# Design review: a nanobody against a Bacteroidota STAS/SEC14 domain-containing protein

Target sequence: MMYQILDLPPNMIGFKAEWKVTKKDFEEVVIPCVEKHVEKMGQINYMLVLKTSVKNFTFFAWIKDALMGLKHLTKWNRAAIVSDSKLVKFFTMIFSILIPGEFRAFSHSDLKLAITWVSKGILI

Starting nanobody (VHH): EVQLVESGGGLVQAGESLRLSCAASGSNVSISFTGWYRQPPGKQREGVAAITSADREDYAESVKGRFAISKANAKNTVYLQMNSLRPEDTAVYYCKVDQGIDEYWGQGTQVTVSS

The predicted pose of the binder on its target:
């Protein structure tokens, strides 16, 4: 299940992922919310907080997430993946090859740093 | 700070119903997600039902059609209506509430379903 994080800076959009994550979560929640955000802001500053194991995602679920941006491929600016999983670095590298923009992985302890970086481009 | 008060647990017979409540207190807060989780005896905690601020609901396959999640926005309270209870529904039930980036857990309420 994926759902939007409320009370983020207005120039970014963020989601948490819990339990099983499917193609339907992207089609019904993430994609509609991102499309509204792009219409309003003209670019995508994105954050995904993983509260579930990456084994609850298929590799093709991650590819579907990356391909979600194909409609707005030139609009990706900054994207953060928040997880303590060692697989997050691997998937971040794959997404940076497939999608233009800046991609970074953060631990859960650095969640506030991730928000600052996504919204402002500052890593302090 | 959000404080959670869980209630409505107890001992019931199979086929009966219970209604769990999760009340969030502490201020007039923006809640993006409320989830019910359960930990059966000797098993890992598992998701049961969830509702978002956009009223999107999701359910575990084992409870679909039997359990219903709802919220009373004026009270910052989320309910879990559990119908047609089975012995395998026996667990400690926890609520989790998300306020922005922060998450809060209830202390748990015991639900025991006897045959």

The site on this STAS/SEC14 domain-containing protein spanned the N-terminal strand and following loop (M1, Y3, L6), a charged patch (K16, E18, K51) beside W19, and helical surfaces around D25 and L111. The nanobody reached it with all three CDRs and its framework residue Y37. Numbering is sequential along each chain and follows no antibody scheme.

All structures and effects on binding described here came from computational prediction, with no laboratory measurement. Each step mutated the parent, meaning the best binder up to that point.

1. In the I31Y, F33I, D98L, I101Q variant, the predicted hold on the target was far weaker. The parent's D98 had hydrogen-bonded to target Y3 and paired with target K16, while its I101 lay against target L111, K112 and I115. Making a charged position greasy and a greasy one polar plausibly spoiled both patches, but the variant had no reliable pose to inspect. The parent was kept.

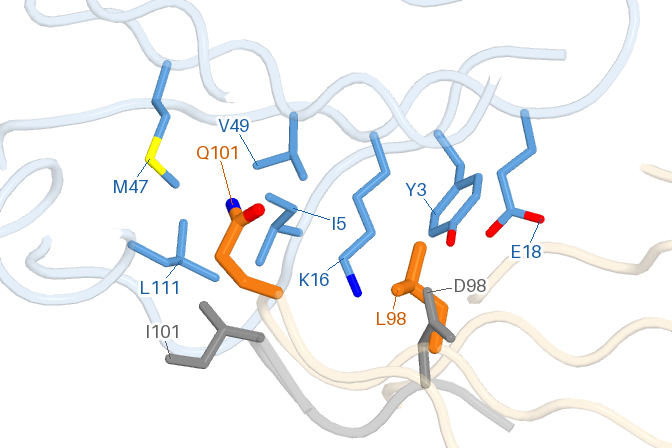
I101Q and D98L laid onto the parent's pose near target Y3, K16, E18 and L111, with old side chains gray, new ones orange and target residues blue. Only one of the repeated predictions is pictured each time, with dashes for its possible hydrogen bonds; a bond that most other predictions lack is treated as absent in the text.

2. The S30Y, A50P, D58E, G100N variant underperformed the parent in modelled binding and was dropped. Y30 and N100 gained hydrogen bonds to the target's L6–D7 loop, P50 kept the alanine's contacts, and E58 reached target W19. However, binder Y37 lost its grip on target E18 and W19, which may have outweighed those gains.

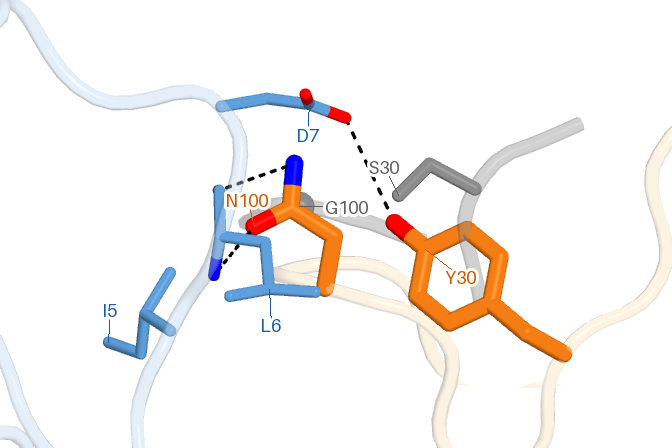
G100N and S30Y beside target I5, L6 and D7.

3. Versus the parent, S53V with D102Y was predicted to bind about equally well. Position 53 went from grazing target L6 to having no lasting contact. Y102 gained a hydrogen bond to target K112, while the backbone of binder I101 lost one to target K16, perhaps an even trade. Neither mutation was kept.

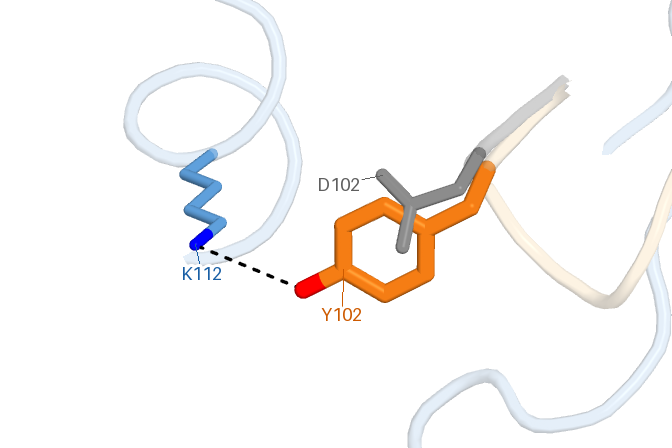
D102Y beside target K112.

4. For S32W with D98I, the computed consequence was much worse binding, and the pair was discarded. No dependable pose emerged. Isoleucine could not reproduce the aspartate's polar bonds to target Y3 and K16, and tryptophan added considerable bulk where serine had rested on target L6. Either could have been responsible.

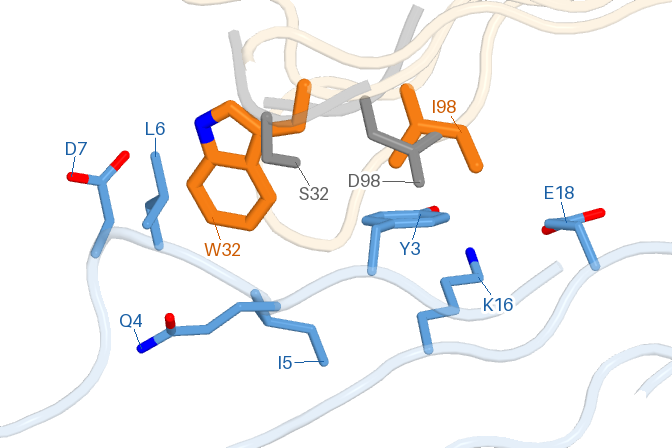
D98I and S32W near target Y3, L6, K16 and E18.

5. D98K with I101L, compared with the parent, came out far worse in predicted binding and was rejected. The variant could not be placed reliably. Lysine might have suited nearby target E18, but it reversed the charge that had paired with target K16. Leucine also changed the shape presented to target L111 and I115, so charge may not have been the only cause.

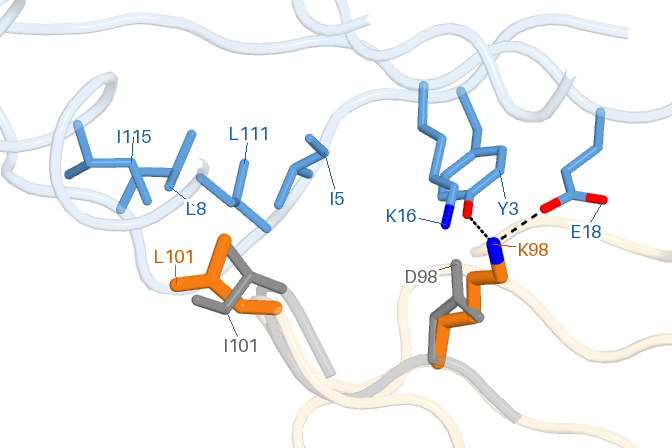
I101L and D98K near target Y3, K16, E18, L111 and I115.

6. When the binder carried D58I and E103S, its expected affinity held steady, and the parent stayed. I58 kept the contact with target M1 and added target W19. S103 gave up a salt bridge to target K51 but also removed a negative charge close to target E18, effects that may have offset each other.

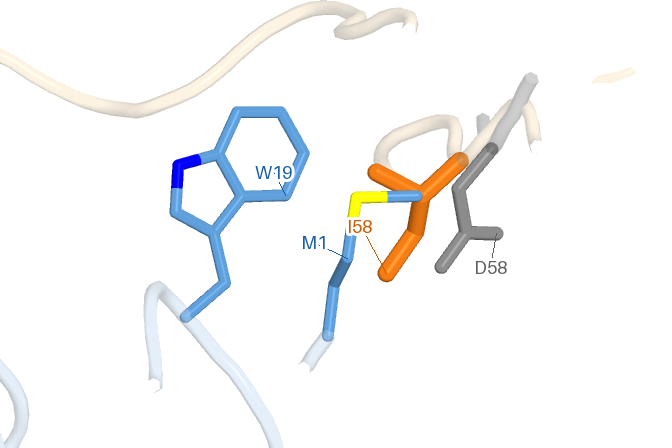
D58I beside target M1 and W19.

7. In the F33V, K96H, D98L, E103D variant, the modelled hold was weaker, so nothing was retained. H96 lost the lysine's salt bridge to target E18, and V33 touched target Y3 but no longer E18. L98 lay against target Y3 and K16 without the aspartate's polar bonds. D103 switched from target K51 to K16, apparently too little to repair the charged network.

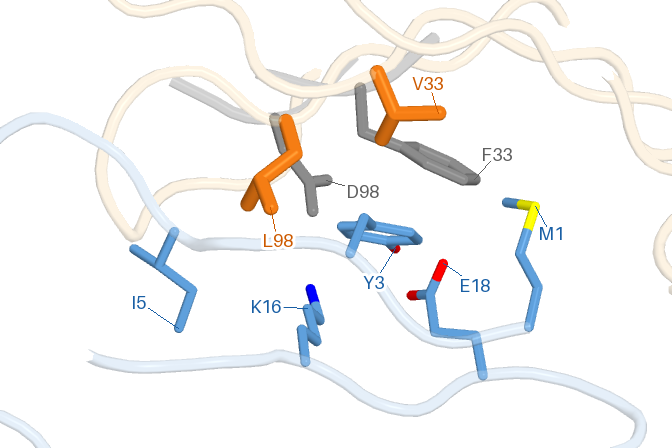
D98L and F33V near target M1, Y3, K16 and E18.

8. The S30R, G100Y variant outperformed the parent in predicted binding. Both original residues were small and had only brushed the target's N-terminal loop. R30 now lay along target L6 and formed a salt bridge with target D7, while the Y100 ring covered target D7 and L8. Elsewhere, binder R56 gained a salt bridge to target E28, and I101 lost its backbone bond to target K16. Engaging the loop from both CDR1 and CDR3 probably helped, though neither mutation was tested alone. Both were carried forward.

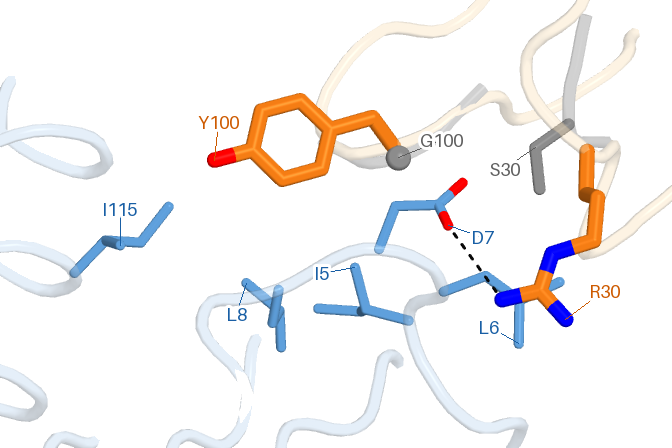
G100Y and S30R beside target L6, D7 and L8.

9. Versus the new parent, S32Y, S53T, R56K and Y100H together were predicted to bind far worse and were dropped. K56 kept the salt bridge to target D25 but lost the arginine's reach to target E28 and V29. Binder R30 came off target L6, and T53 made no lasting contact. Y32 and H100 both added hydrogen bonds to the target loop, so extra hydrogen bonds alone were a poor guide.

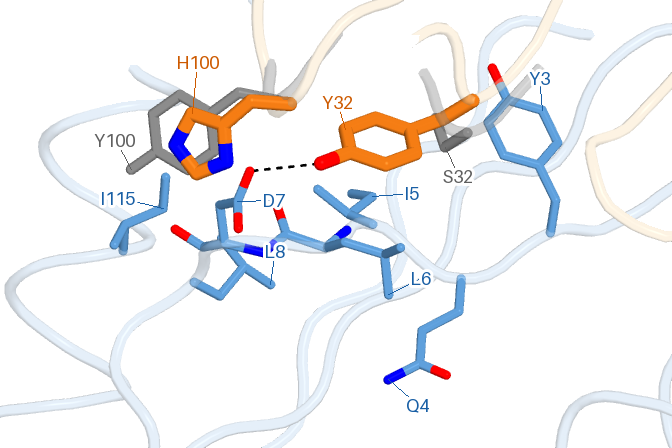
Y100H and S32Y near target Y3, L6, D7 and L8.

10. For R30L, S32I, F33L and I101V, computed binding worsened sharply, with no trustworthy pose, and the parent stood. Leucine at 30 could not pair with target D7. The other mutations reshaped side chains that had fitted against target Y3 and the L111–I115 helix. Their individual costs could not be separated.

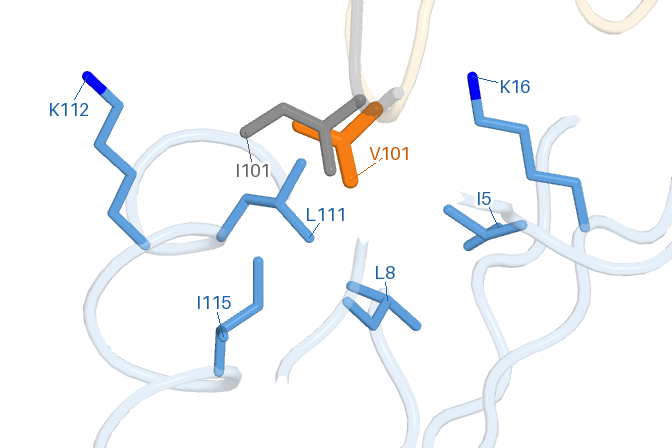
I101V near target L111, K112 and I115.

11. F33V with R56F, set against the parent, gave worse predicted binding and was not kept. F56 rested on target E28 and V29 but could not replace the arginine's salt bridges to target D25 and E28. The smaller V33 retained target Y3 while losing M1 and E18. Lost charge pairing, reduced packing or both may have mattered.

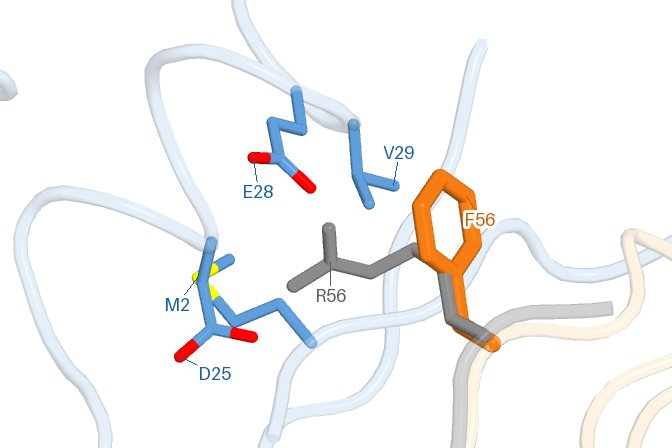
R56F beside target M2, D25, E28 and V29.

12. With V29R and D58Y in the binder, expected affinity stayed about level, and the parent remained. R29, like the valine, only grazed target D7. Y58 kept the packing on target M1 and W19 and added hydrogen bonds to target D25 and the M2 backbone. Possibly offsetting this, binder Y37 lost its hydrogen bond to target W19, and binder T52 left target M1.

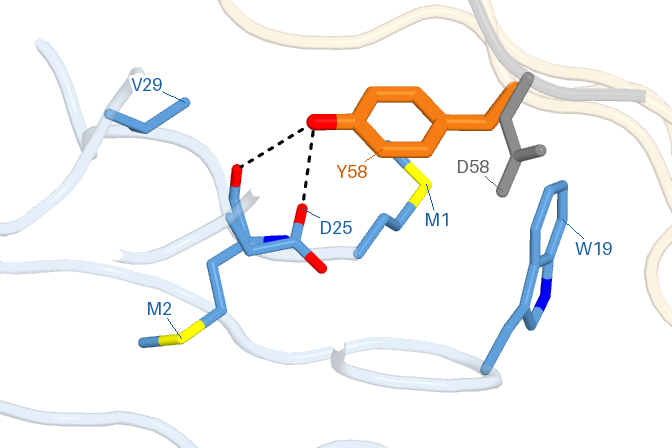
D58Y among target M1, M2, W19 and D25.

13. In the R30H, F33M, T52M, D58I variant, the predicted hold was essentially unchanged. H30 stayed on target L6 and replaced the salt bridge to target D7 with a hydrogen bond. M33 and M52 both covered target M1 and Y3, and I58 covered target M1 and W19. This largely nonpolar surface seemed to accept several side-chain shapes, but the variant was not adopted.

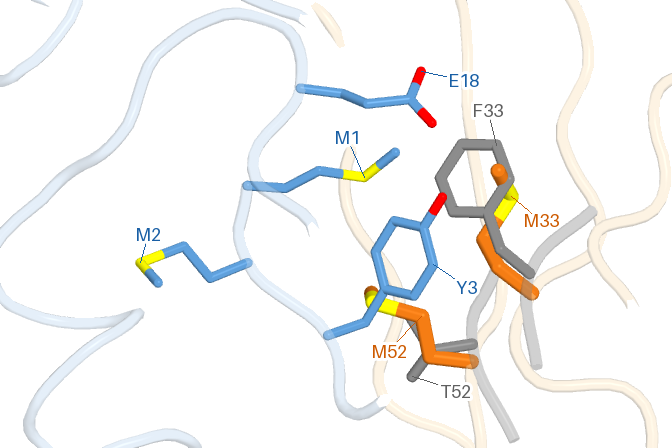
F33M and T52M near target M1, Y3 and E18.

14. The S32W, D58S, D98H, D102S variant fell far short of the parent in modelled binding and was discarded. H98 hydrogen-bonded to target Y3 and E18 but lacked the salt bridge to target K16. W32 lay along target I5, L6 and D7, giving up the serine's contact with Y3. Contacts at positions 58 and 102 were unchanged, whereas binder R30, R56 and I101 each lost some contact, suggesting a wider disturbance of the fit.

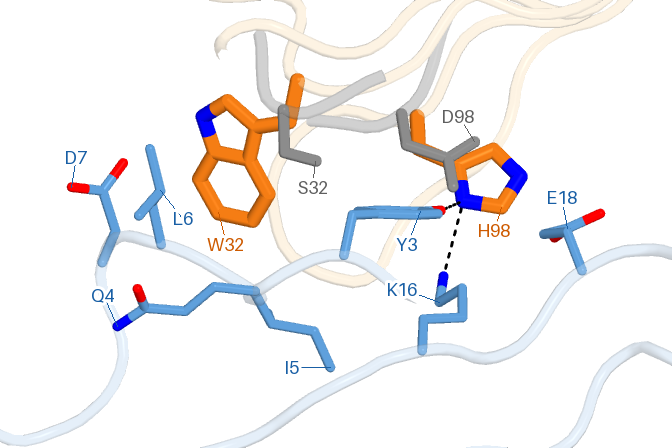
D98H and S32W near target Y3, L6, D7, K16 and E18.

15. Versus the parent, R56F with D58Y was predicted to bind about as well and was not taken forward. F56 again traded salt bridges for packing on target E28 and V29, but this time Y58 hydrogen-bonded to target D25. That bond, or the retention of binder F33, could explain the difference from step 11.

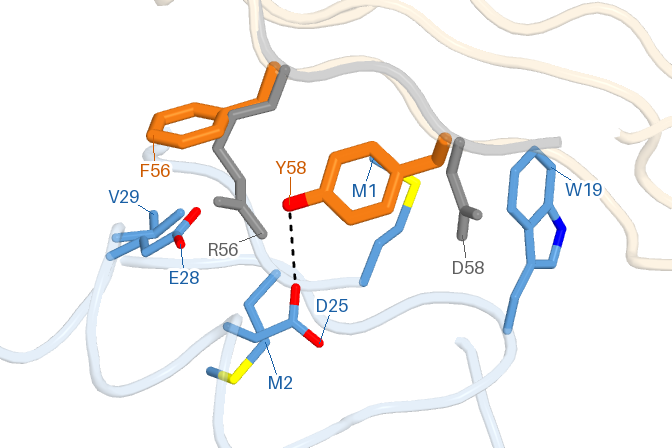
R56F and D58Y near target M1, D25, E28 and V29.

16. For T52L with R56L, the computed result was weaker binding, and the parent was kept. L52 touched target M1 and Y3 as threonine had. L56 left target D25, E28 and V29 for M1, while binder R30 and S32 both came off target L6. Withdrawal from the acidic helix and the loop was a plausible cause.

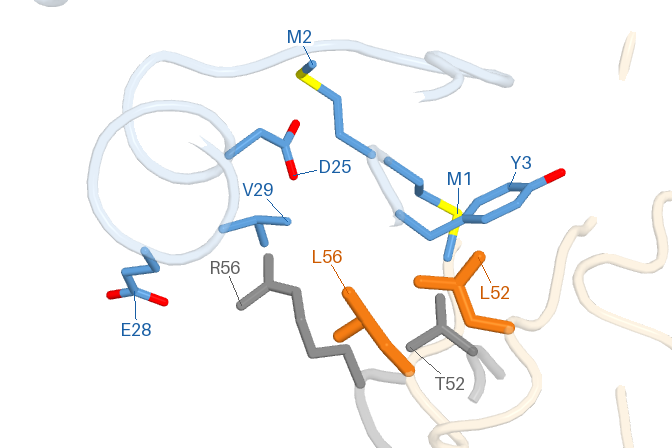
R56L and T52L near target M1, Y3, D25 and E28.

17. V29R, F33V, E57T and D58Y, compared with the parent, gave better predicted binding, and all were carried forward. Y58 again bonded to target D25 and the M2 backbone, and V33 kept target M1 and Y3 while releasing E18. R29 still only grazed target D7, and T57 lost the glutamate's faint contact with target M1. Binder S32 gained hydrogen bonds to the backbone of target Q4 and L6, and the R30 backbone bonded to target D7. Since V29R with D58Y had been neutral in step 12, the gain appeared to need F33V, E57T or both. A smaller residue at 33 may have let CDR1 settle in this context, although F33V had also appeared in the weaker variants of steps 7 and 11.

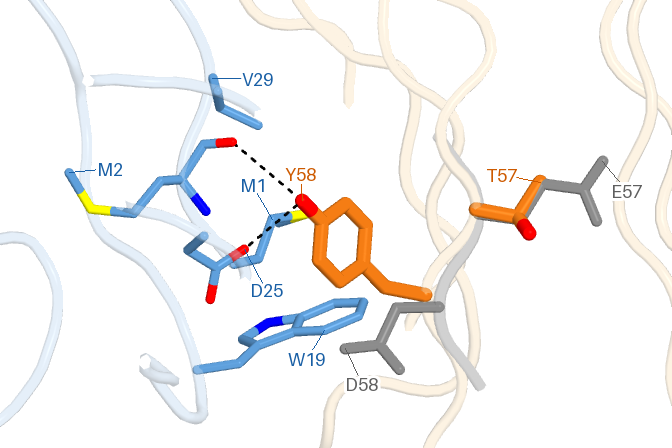
D58Y and E57T near target M1, M2, W19 and D25.

18. When the binder carried R30Y, I31F, S53P and Y100A, its expected affinity fell, and the parent stayed. Y30 lost the arginine's bonds to target D7 and its packing on L6, and A100 was too short to cover target D7 and L8. Positions 31 and 53 remained marginal. The loss mirrored step 8, supporting the value of gripping this loop, although binder Y58 also lost its bond to target D25.

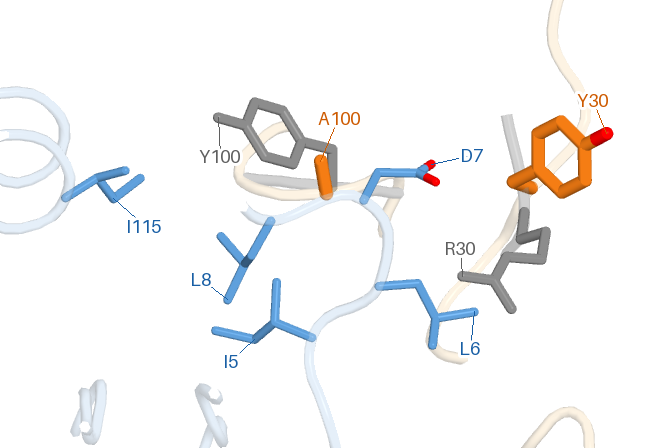
Y100A and R30Y beside target L6, D7 and L8.

19. In the I31K, T52N, R56N, I101V variant, the modelled hold was far weaker, and the mutations were rejected. N56 lost the arginine's contacts with target E28 and V29, N52 came off target Y3, and K31 stayed peripheral. The whole binder shifted: V101 made new backbone bonds to target D7 and K16, while binder S32 lost target Y3 and Q4. Weaker CDR2 anchoring may have allowed the slip.

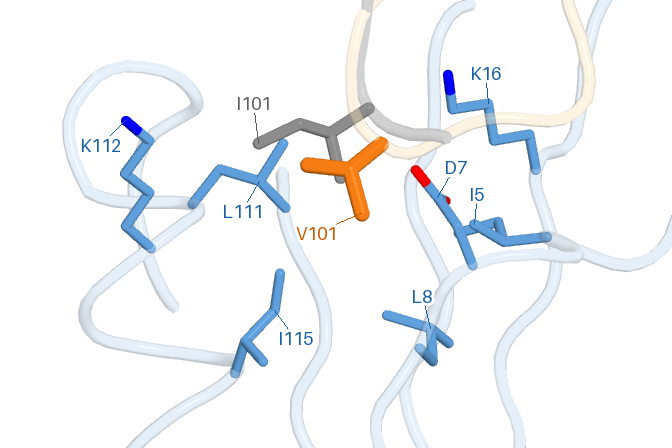
I101V near target D7, K16, L111 and I115.

The best design came from step 17 and was predicted to bind far better than the starting nanobody, with a confidently modelled interface. It carried V29R, S30R, F33V, E57T, D58Y and G100Y.

Final sequence: EVQLVESGGGLVQAGESLRLSCAASGSNRRISVTGWYRQPPGKQREGVAAITSADRTYYAESVKGRFAISKANAKNTVYLQMNSLRPEDTAVYYCKVDQYIDEYWGQGTQVTVSS

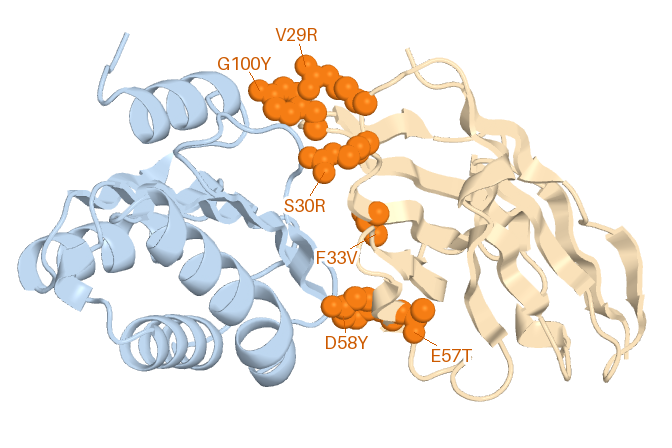
The final complex, with the target pale blue, the binder pale orange and side chains that differ from the start as orange spheres.

Overall, the predictions favored a binder that gripped the target's L6–L8 loop from two sides, with a partner for target D7 at position 30, as arginine provided, and a tyrosine at 100. They also favored a small serine at 32, able to bond to the target backbone. At the target's charged patch, they preferred binder D98 against target Y3 and K16, binder K96 against target E18, and framework Y37 bonded to target E18 and W19. Isoleucine at 101 suited the helix around target L111.

The target's acidic D25–E28 helix appeared to want a polar partner, supplied in the best design by R56 and Y58. The surface formed by target M1, Y3 and W19 was more permissive, accepting valine, methionine or phenylalanine at binder position 33 and several residues at 58, depending on the accompanying mutations.

The predictions argued against replacing D98 or I101, enlarging S32, or removing R56 without another partner for the acidic helix. Every variant that did so fared worse, although each carried other mutations too, so these cautions rest on recurring patterns rather than isolated effects.